A phenylalanine in a loop, just ahead of a short strand of isoleucines, was the landmark of the site on the target, an NFACT RNA-binding domain-containing protein from a viral metagenome. The binder was a nanobody of 126 residues. Every structure and binding effect described here was predicted by computation, and none was measured.

The target sequence was: MTFDYIFIIINIMTNFPTIIIGKNAKDNWRILEEACEDDLWFHVKDESSSYVIIENDYKTAITDEDIEEAAQICKQHSKLRDKKRVHINWLPVKYVKKGKMVGQAIMKKEPNTMRV

The starting nanobody was: QVQLQESGGGLVQAGGSLRLSCAASGNTSNIGLMGWYRQAPGKERELVASILDTGYAYYADSVKGRFTISRDNAKNTVYLQMNSLKPEDTAVYYCAASSNGSRITMRGPGDEYDYWGQGTQVTVSS

Computed backbone of the complex, before any changes:
């Protein structure tokens, strides 16, 4: 492993993933369409919310802390922002499809769930 | 065009408190993420705390429990309440703001911030 390769690995371990936040129903679909299949998609269970996406560029580790942060941000962008014990669903983008109504999402697998 | 002005720095004895303010002026309508960074002599700039326009905040481990970031969106001002100050907290403190609230890195080294203040010195004597 060359010095340049070791430097690249160290930078990957110290960087933090980018989080994308949808502004509205139309923008939620736009960011879903633009996302890569291994990006992580977050949405409040059974309620309207912004989509939140963690970009998975395979250069930056995605940790449990990153997942919790995205879930908290998702809650903050919902009607449930002031509630305790809000359930957030999350899945790789490849398992999320657009529904019939703008901003509607269909989960093709049982989602991961985090309570925040 | 956003201008950031820090205030509230100074000299304080260890164990004391200071409150920093950072007022944003200009075109502030799109500022979603704000933060405080610090740089001690001979060291790299480091994140202290960041806060979204929703009030969700992140703290570096070195300040968690002692410092509190808060934000008044009506005044376009972010605050850093610093309690239980230690000599290790001595640094120039910089306010930062990002014009993009939809694509964020709350815990990053600061590359995502578009605007920076000139800094305010905090000196904690033993």
């Amino acid at each position: 492993m060359t010095f340049d390769y070791i430097f690249i690995i160290i930078n990957i371990m110290t960087n933090f993933p980018t989080i994308i936040i949808g502004k509205n129903a139309k923008d939620n679909w736009r960011i879903l369409e633009e996302a890569c299949e291994d990006d992580l998609w977050f949405h409040v269970k059974d309620e309207s919310s912004s989509y939140v996406i963690i970009e998975n560029d395979y250069k930056t580790a995605i940790t449990d802390e990153d997942i919790e942060e995205a879930a908290q941000i998702c809650k903050q962008h919902s009607k449930l922002r002031d509630k305790k014990r809000v359930h957030i669903n999350w899945l790789p983008v490849k398992y999320v499809k657009k529904g019939k109504m703008v901003g509607q999402a269909i989960m093709k697998k049982e989602p991961n769930t985090m309570r925040v | 065009q956003v201008q950031l002005q820090e205030s509230g720095g100074g000299l304080v004895q260890a164990g004391g408190s200071l409150r920093l303010s950072c007022a944003a002026s200009g075109n502030t309508s799109n500022i979603g993420l704000m933060g405080w960074y610090r740089q001690a002599p001979g060291k790299e700039r480091e994140l202290v705390a960041s806060i979204l326009d929703t009030g969700y905040a992140y703290y570096a481990d070195s300040v968690k429990g002692r410092f509190t970031i808060s934000r008044d969106n009506a005044k376009n001002t972010v605050y850093l309440q610093m309690n239980s100050l230690k000599p290790e907290d001595t640094a120039v403190y910089y306010c930062a703001a990002s014009s993009n609230g939809s694509r964020i890195t709350m815990r990053g080294p600061g590359d995502e911030y578009d605007y920076w203040g000139q800094g305010t010195q905090v000196t904690v004597s033993s």

Residues were numbered sequentially along each chain, without an antibody numbering scheme. At the start, the nanobody's third binding loop, CDR3, paired its backbone with the target strand running from Ile19 to Ile21 and reached the landmark, Phe16. Its Arg107 formed salt bridges with target Glu65, Asp66 and Glu69, while CDR2 lay against the helix carrying Glu69, Gln72 and Ile73. Each round mutated the best design so far.

The first round changed threonine 54 to asparagine, serine 102 to threonine, arginine 103 to tyrosine and glycine 108 to glutamine. Thr54 had rested on target Gln76 and His77, Ser102 had paired with the Ile21 backbone, Arg103 had formed a salt bridge with Glu55, and Gly108 had grazed Phe16. Introducing these mutations sharply lowered predicted affinity. No reliable pose emerged, and although losing the salt bridge may have mattered, no single mutation could be blamed.

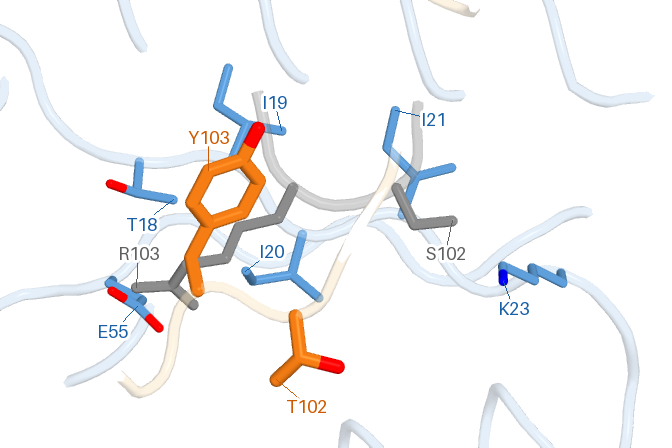
Arginine 103 to tyrosine and serine 102 to threonine, overlaid on the earlier pose near target Ile21 and Glu55, with old side chains gray, new ones orange and target residues blue. Only one of the repeated predictions is pictured each time, with dashes for its possible hydrogen bonds; some don't hold up in repeat predictions, and the text doesn't count them.

The second round looked at isoleucine 104 to valine. This CDR3 residue had hydrogen-bonded to the backbone of target Ile19 and pressed against Ile19 and Ile21. The prediction was essentially unchanged binding, and isoleucine stayed. Valine kept the backbone bond but lost the side-chain packing, suggesting that the extra carbon contributed little.

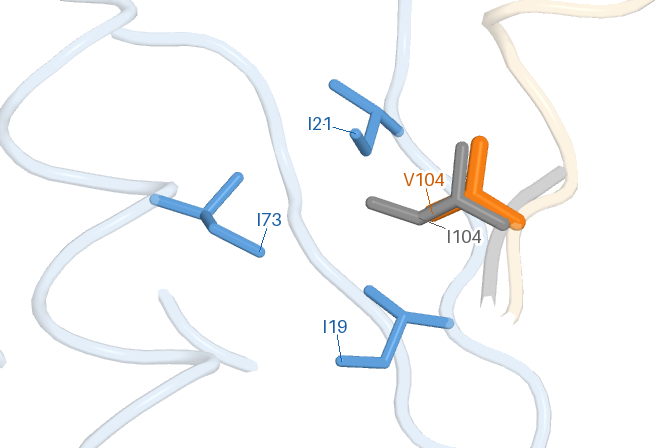
Isoleucine 104 to valine, beside target Ile19, Ile21 and Ile73.

Next to be evaluated was tyrosine 56 to asparagine, in CDR2, where the ring had covered target Glu69, Gln72 and Ile73. This binder was predicted to bind far more weakly than the best design so far. Asparagine found no lasting partner, the pose shifted, and Ser102 lost its pairing with target Ile21. The ring had probably helped to steady that pose.

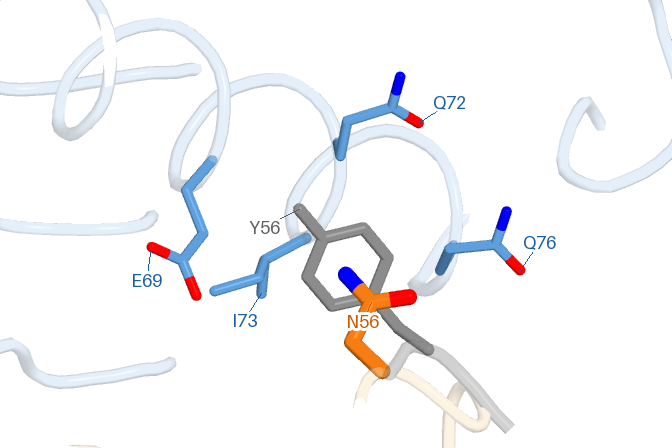
Tyrosine 56 to asparagine, near target Glu69, Gln72, Ile73 and Gln76.

Round four changed glycine 32 to valine, at a CDR1 position with no persistent target contact. What this produced was tighter predicted binding, and the mutation was kept. Valine settled against target Ile21, plausibly burying a hydrophobic surface that glycine could not reach. The pose also shifted, with binder Asp53 and Thr54 gaining hydrogen bonds to target His77 and Glu69, respectively.

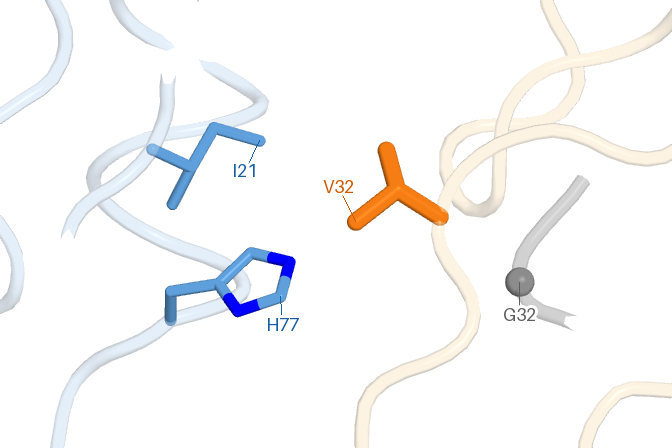
Glycine 32 to valine, near target Ile21 and His77.

Round five combined valine 32 to isoleucine, tyrosine 56 to phenylalanine, glycine 101 to alanine and arginine 103 to serine. Val32 had touched target Ile21, and Tyr56 had touched Phe16 and Glu69. The Gly101 backbone had bonded to target Ile21 and Arg30, and Arg103 to Glu55. The result was a much looser predicted binder, with no dependable pose. Crowding at position 101 and loss of charge at 103 were possible, inseparable causes.

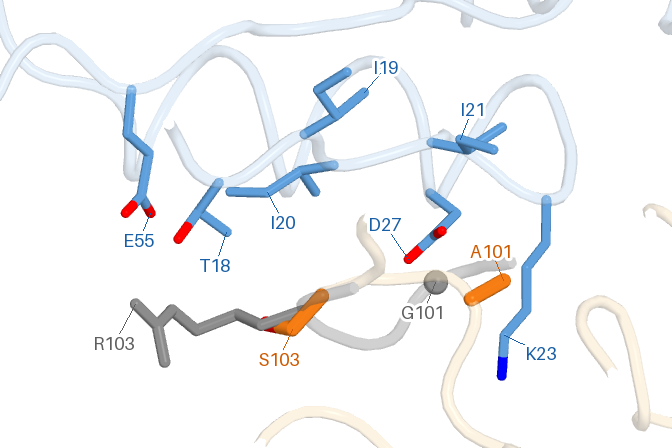
Glycine 101 to alanine and arginine 103 to serine, near target Ile21, Asp27 and Glu55.

Round six changed arginine 107 to phenylalanine. In the shifted pose, this arginine had exchanged its salt bridges for a hydrogen bond and packing with target Asn15. Introducing the ring raised predicted affinity, and it was carried forward. Phenylalanine still lay against Asn15, without the hydrogen bond. A neutral ring may have cost less to bury than a charge with no acidic partner.

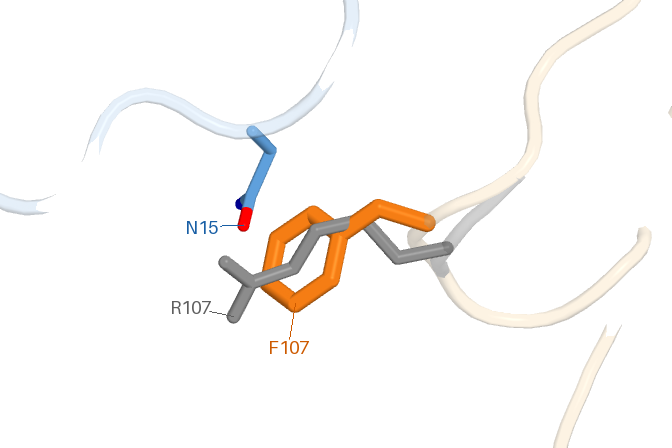
Arginine 107 to phenylalanine, beside target Asn15.

Round seven examined isoleucine 104 to phenylalanine, where the old residue had both bonded to and leaned on target Ile19. The prediction was greatly reduced binding. Yet the backbone bond survived and the ring touched target Ile19 and Ile21, although binder Thr105 traded its hydrogen bond to Thr18 for one to the Phe16 backbone. The contacts did not explain so large a loss; the ring may have been too bulky beside the strand.

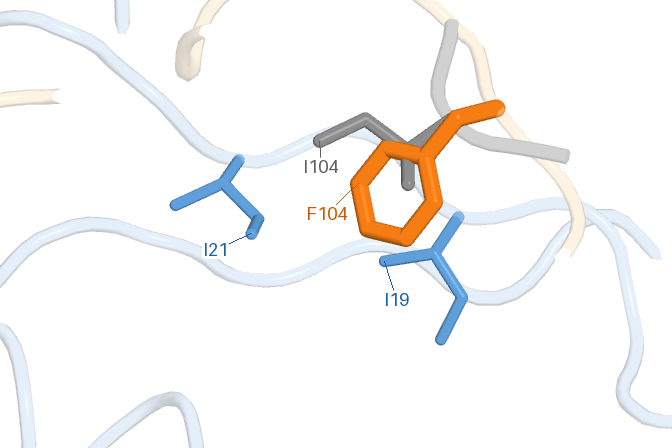
Isoleucine 104 to phenylalanine, beside target Ile19 and Ile21.

Round eight evaluated aspartate 53 to asparagine, at the CDR2 residue hydrogen-bonded to target His77. This binder was expected to bind more weakly than the best design so far. The amide only brushed target Ile73, Gln76 and His77. It apparently neither kept the old bond nor found a substitute.

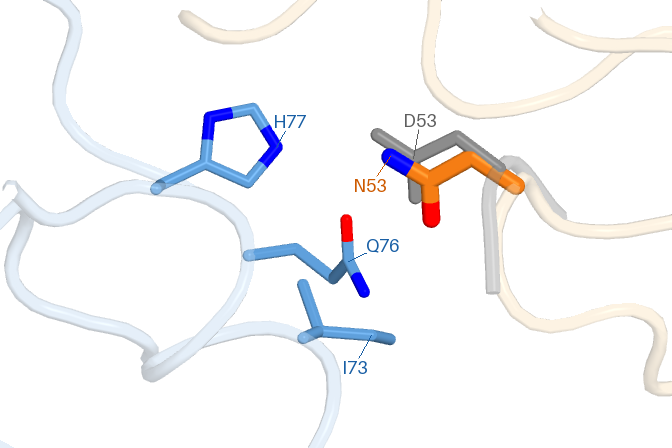
Aspartate 53 to asparagine, near target Ile73, Gln76 and His77.

Round nine changed glycine 101 to histidine, arginine 103 to glutamine, threonine 105 to isoleucine and methionine 106 to arginine. These CDR3 residues had engaged target Ile21 and Arg30, Glu55, Thr18, and Phe16, in that order. What the set produced was far weaker predicted binding, without a credible pose. Altering so much of the segment along the target strand probably disrupted its pairing.

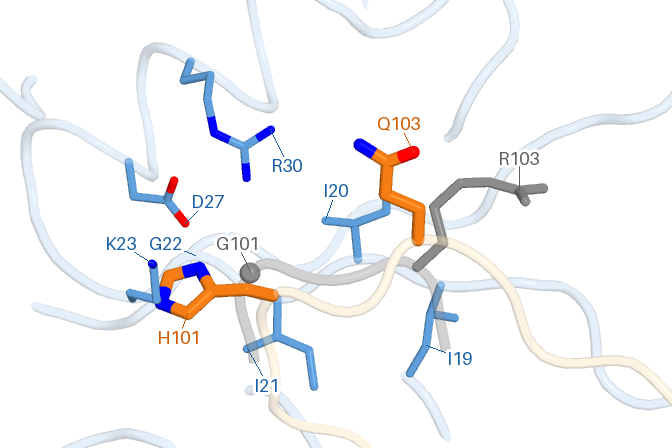
Arginine 103 to glutamine and glycine 101 to histidine, overlaid on the earlier pose near target Ile19 to Lys23, Asp27 and Arg30.

Round ten brought together tyrosine 56 to asparagine, glycine 101 to tyrosine, arginine 103 to leucine and phenylalanine 107 to histidine. Tyr56 had lain on target Phe16 and Glu69, and Phe107 on Asn15, while Gly101 and Arg103 had held the strand and Glu55. The resulting binder was predicted to be far looser and could not be placed with confidence. Asparagine 56 had already been costly alone, but its share here was unknown.

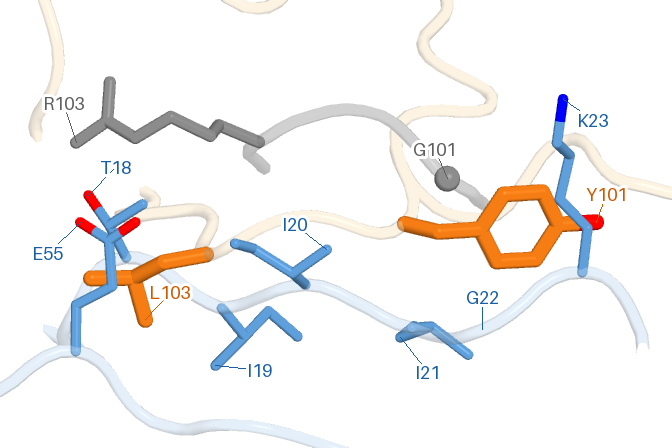
Arginine 103 to leucine and glycine 101 to tyrosine, overlaid on the earlier pose near target Thr18 to Lys23 and Glu55.

Round eleven changed tyrosine 56 to serine, asparagine 100 to methionine, isoleucine 104 to valine and threonine 105 to asparagine. Tyr56 had contacted target Phe16 and Glu69, Asn100 had contacted Ile21 and Lys23, Ile104 had paired with Ile19, and Thr105 had bonded to Thr18. Introducing the set raised predicted affinity, and all four were kept.

In a shifted pose, Ser56 hydrogen-bonded to target Asn11 and Glu69, and Met100 extended its reach to His77. Val104 held the strand, while Asn105 only skimmed Thr18. Binder Ala57 now paired with the backbone of target Asn11 and Met13, and Tyr59 met Ile12. A small residue at 56 may have made room for this loop, though no mutation could take individual credit.

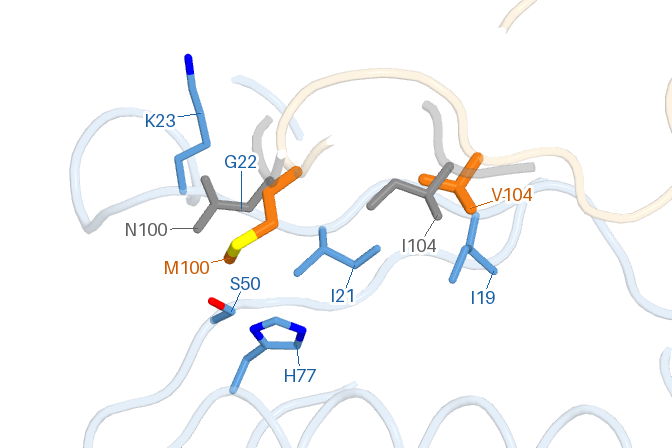
Asparagine 100 to methionine and isoleucine 104 to valine, near target Ile19, Ile21, Lys23 and His77.

Round twelve looked at tyrosine 59 to histidine, where the CDR2 ring had rested on target Ile12. The prediction was no appreciable change in binding, and tyrosine remained. Histidine merely grazed target Ile9, so the Ile12 contact seemed dispensable.

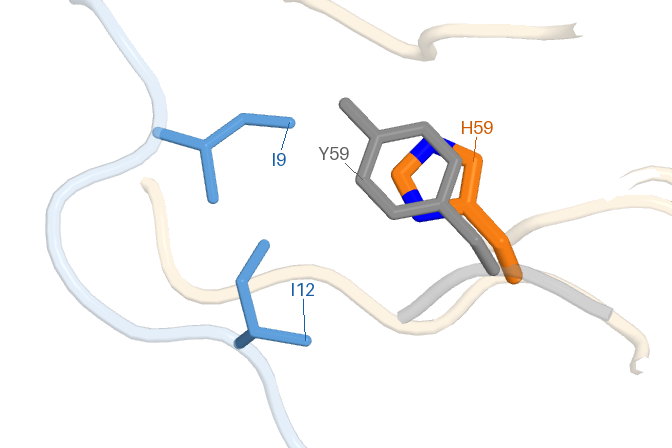
Tyrosine 59 to histidine, near target Ile9 and Ile12.

Round thirteen evaluated aspartate 53 to glycine, removing the side chain bonded to target His77. This binder was predicted to bind about as strongly as the best design so far, and was not adopted. The glycine backbone bonded to target Gln76, perhaps compensating as asparagine had not in the earlier design. The aspartate's charge was therefore apparently not essential.

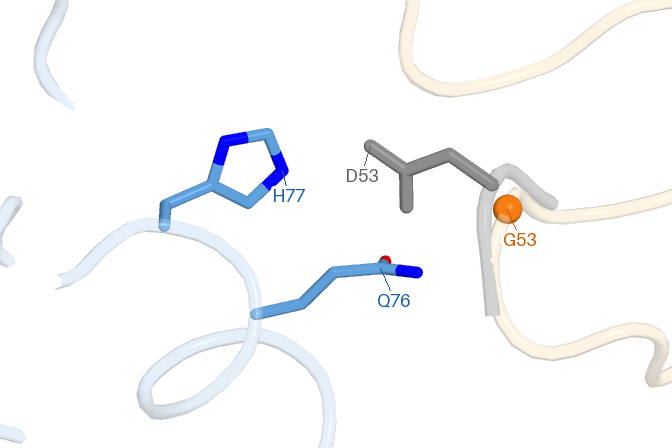
Aspartate 53 to glycine, beside target Gln76 and His77.

Round fourteen changed serine 56 to leucine, tyrosine 59 to leucine, glycine 101 to valine and arginine 103 to tryptophan. Ser56 had bonded to target Asn11 and Glu69, Tyr59 had touched Ile12, Gly101 had bonded to Ile21 and Arg30, and Arg103 had paired with Glu55. What followed was much weaker predicted binding and no trustworthy pose. Hydrophobic side chains could not reproduce the polar bonds of Ser56 and Arg103, and valine may have crowded the strand.

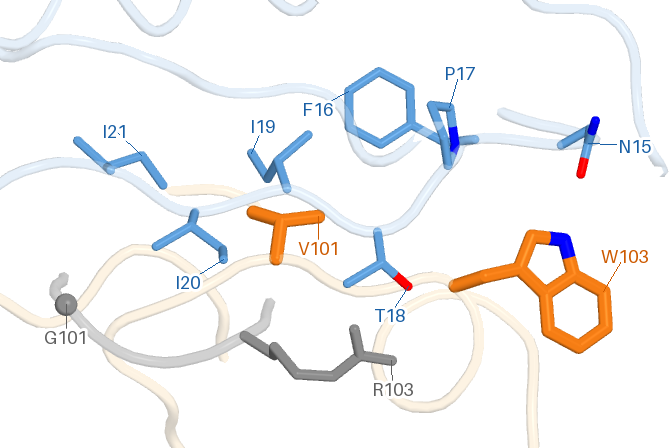
Arginine 103 to tryptophan and glycine 101 to valine, overlaid on the earlier pose near target Asn15 to Ile21.

In round fifteen it was asparagine 30 to aspartate that was tested, at a CDR1 position in glancing contact with target Lys23. The result was predicted to be about as tight a binder as before, so asparagine stayed. Aspartate remained at the fringe and formed no salt bridge, probably lying too far out to benefit from the lysine's charge.

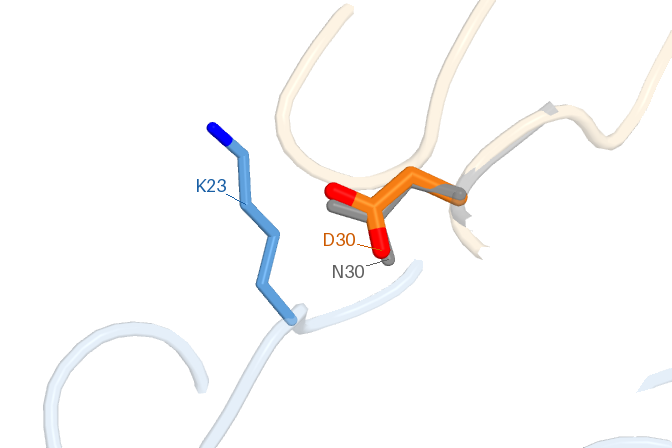
Asparagine 30 to aspartate, near target Lys23.

Round sixteen changed threonine 54 to valine, glycine 55 to alanine, tyrosine 58 to tryptophan and phenylalanine 107 to valine. Thr54 had bonded to target Glu69, Gly55 and Tyr58 had brushed Asn11 and Met13, and Phe107 now spanned Met13 to Phe16. Introducing these mutations lowered predicted affinity. Trp58 reached target Phe16, but Val54 could not bond to Glu69, Val107 covered less of the loop, and Ala57 lost its backbone pairing. Any of these losses could have contributed.

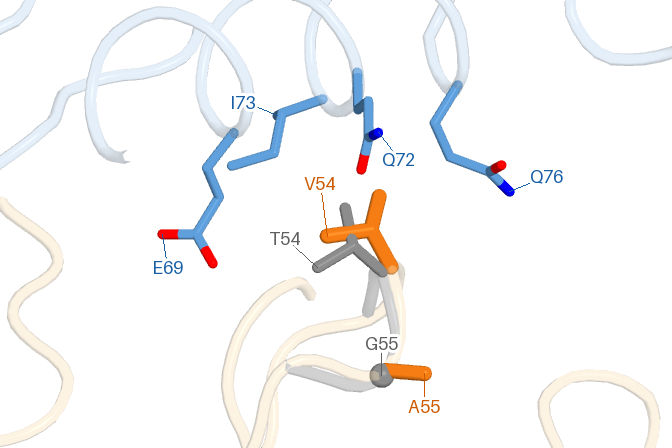
Threonine 54 to valine and glycine 55 to alanine, near target Glu69, Gln72, Ile73 and Gln76.

Round seventeen examined phenylalanine 107 to arginine, replacing the ring that lay across target Met13, Thr14, Asn15 and Phe16. The prediction was reduced binding. Arginine touched only Phe16, the pose moved, and binder Ala57 came away from target Asn11 and Met13. In agreement with round six, the ring seemed to suit this uncharged loop, and perhaps held it in place for CDR2.

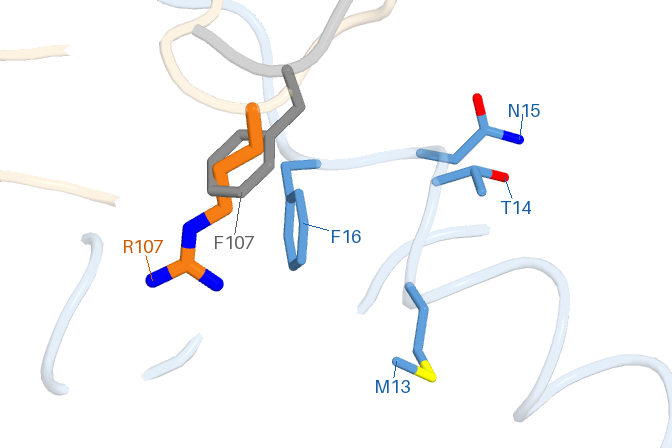
Phenylalanine 107 to arginine, beside target Met13 to Phe16.

Round eighteen evaluated threonine 54 to asparagine, where threonine had bonded to target Glu69 and nestled against Gln72 and Ile73. This binder was predicted to bind about as strongly as the best design so far, and threonine was retained. Asparagine preserved the hydrogen bond but gave up the packing, suggesting that the packing mattered little.

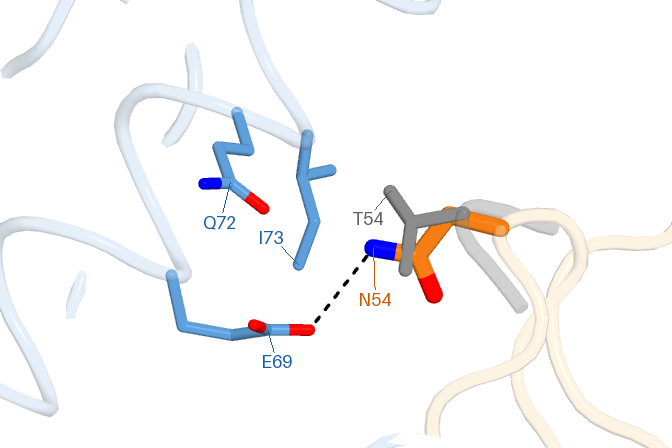
Threonine 54 to asparagine, near target Glu69, Gln72 and Ile73.

The best design overall came from round eleven and carried Val32, Ser56, Met100, Val104, Asn105 and Phe107 as its mutations. It was predicted to bind far better than the starting nanobody, with a confidently modelled interface.

Its sequence was: QVQLQESGGGLVQAGGSLRLSCAASGNTSNIVLMGWYRQAPGKERELVASILDTGSAYYADSVKGRFTISRDNAKNTVYLQMNSLKPEDTAVYYCAASSMGSRVNMFGPGDEYDYWGQGTQVTVSS

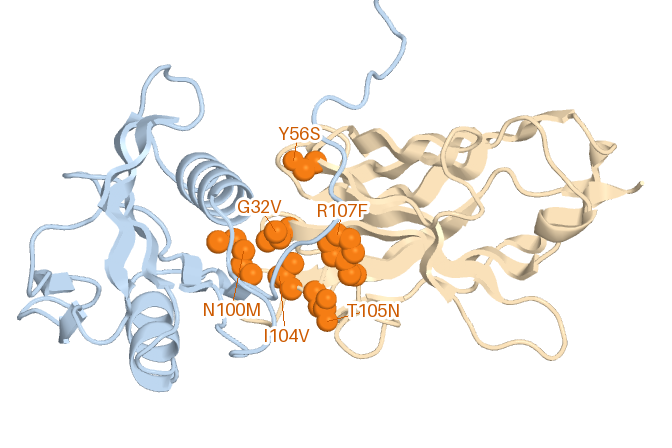
The final complex, with the target pale blue, the binder pale orange and side chains that differ from the start as orange spheres.

Against this target, the predictions favored backbone pairing flanked by hydrophobic side chains of suitable size. Binder Gly101 and Val104 paired with the target's Ile19 to Ile21 strand, and Ala57 with its Asn11 to Met13 loop. The clearest individual gains came from valine at 32, against target Ile21, and phenylalanine at 107, along the loop leading to Phe16. Methionine at 100 and serine at 56 were favored only as part of a set. Near the helix, the models favored a hydrogen-bond donor at 54 for target Glu69 and aspartate or glycine at 53, while positions 30 and 59 tolerated the changes tried.

The predictions argued against an aromatic ring at 104, where isoleucine or valine served, against arginine at 107, and against asparagine at 53 or 56. They also favored leaving Gly101 and Arg103, the partner of target Glu55, untouched. Every variant that replaced either lost a reliable pose, although neither was ever mutated alone.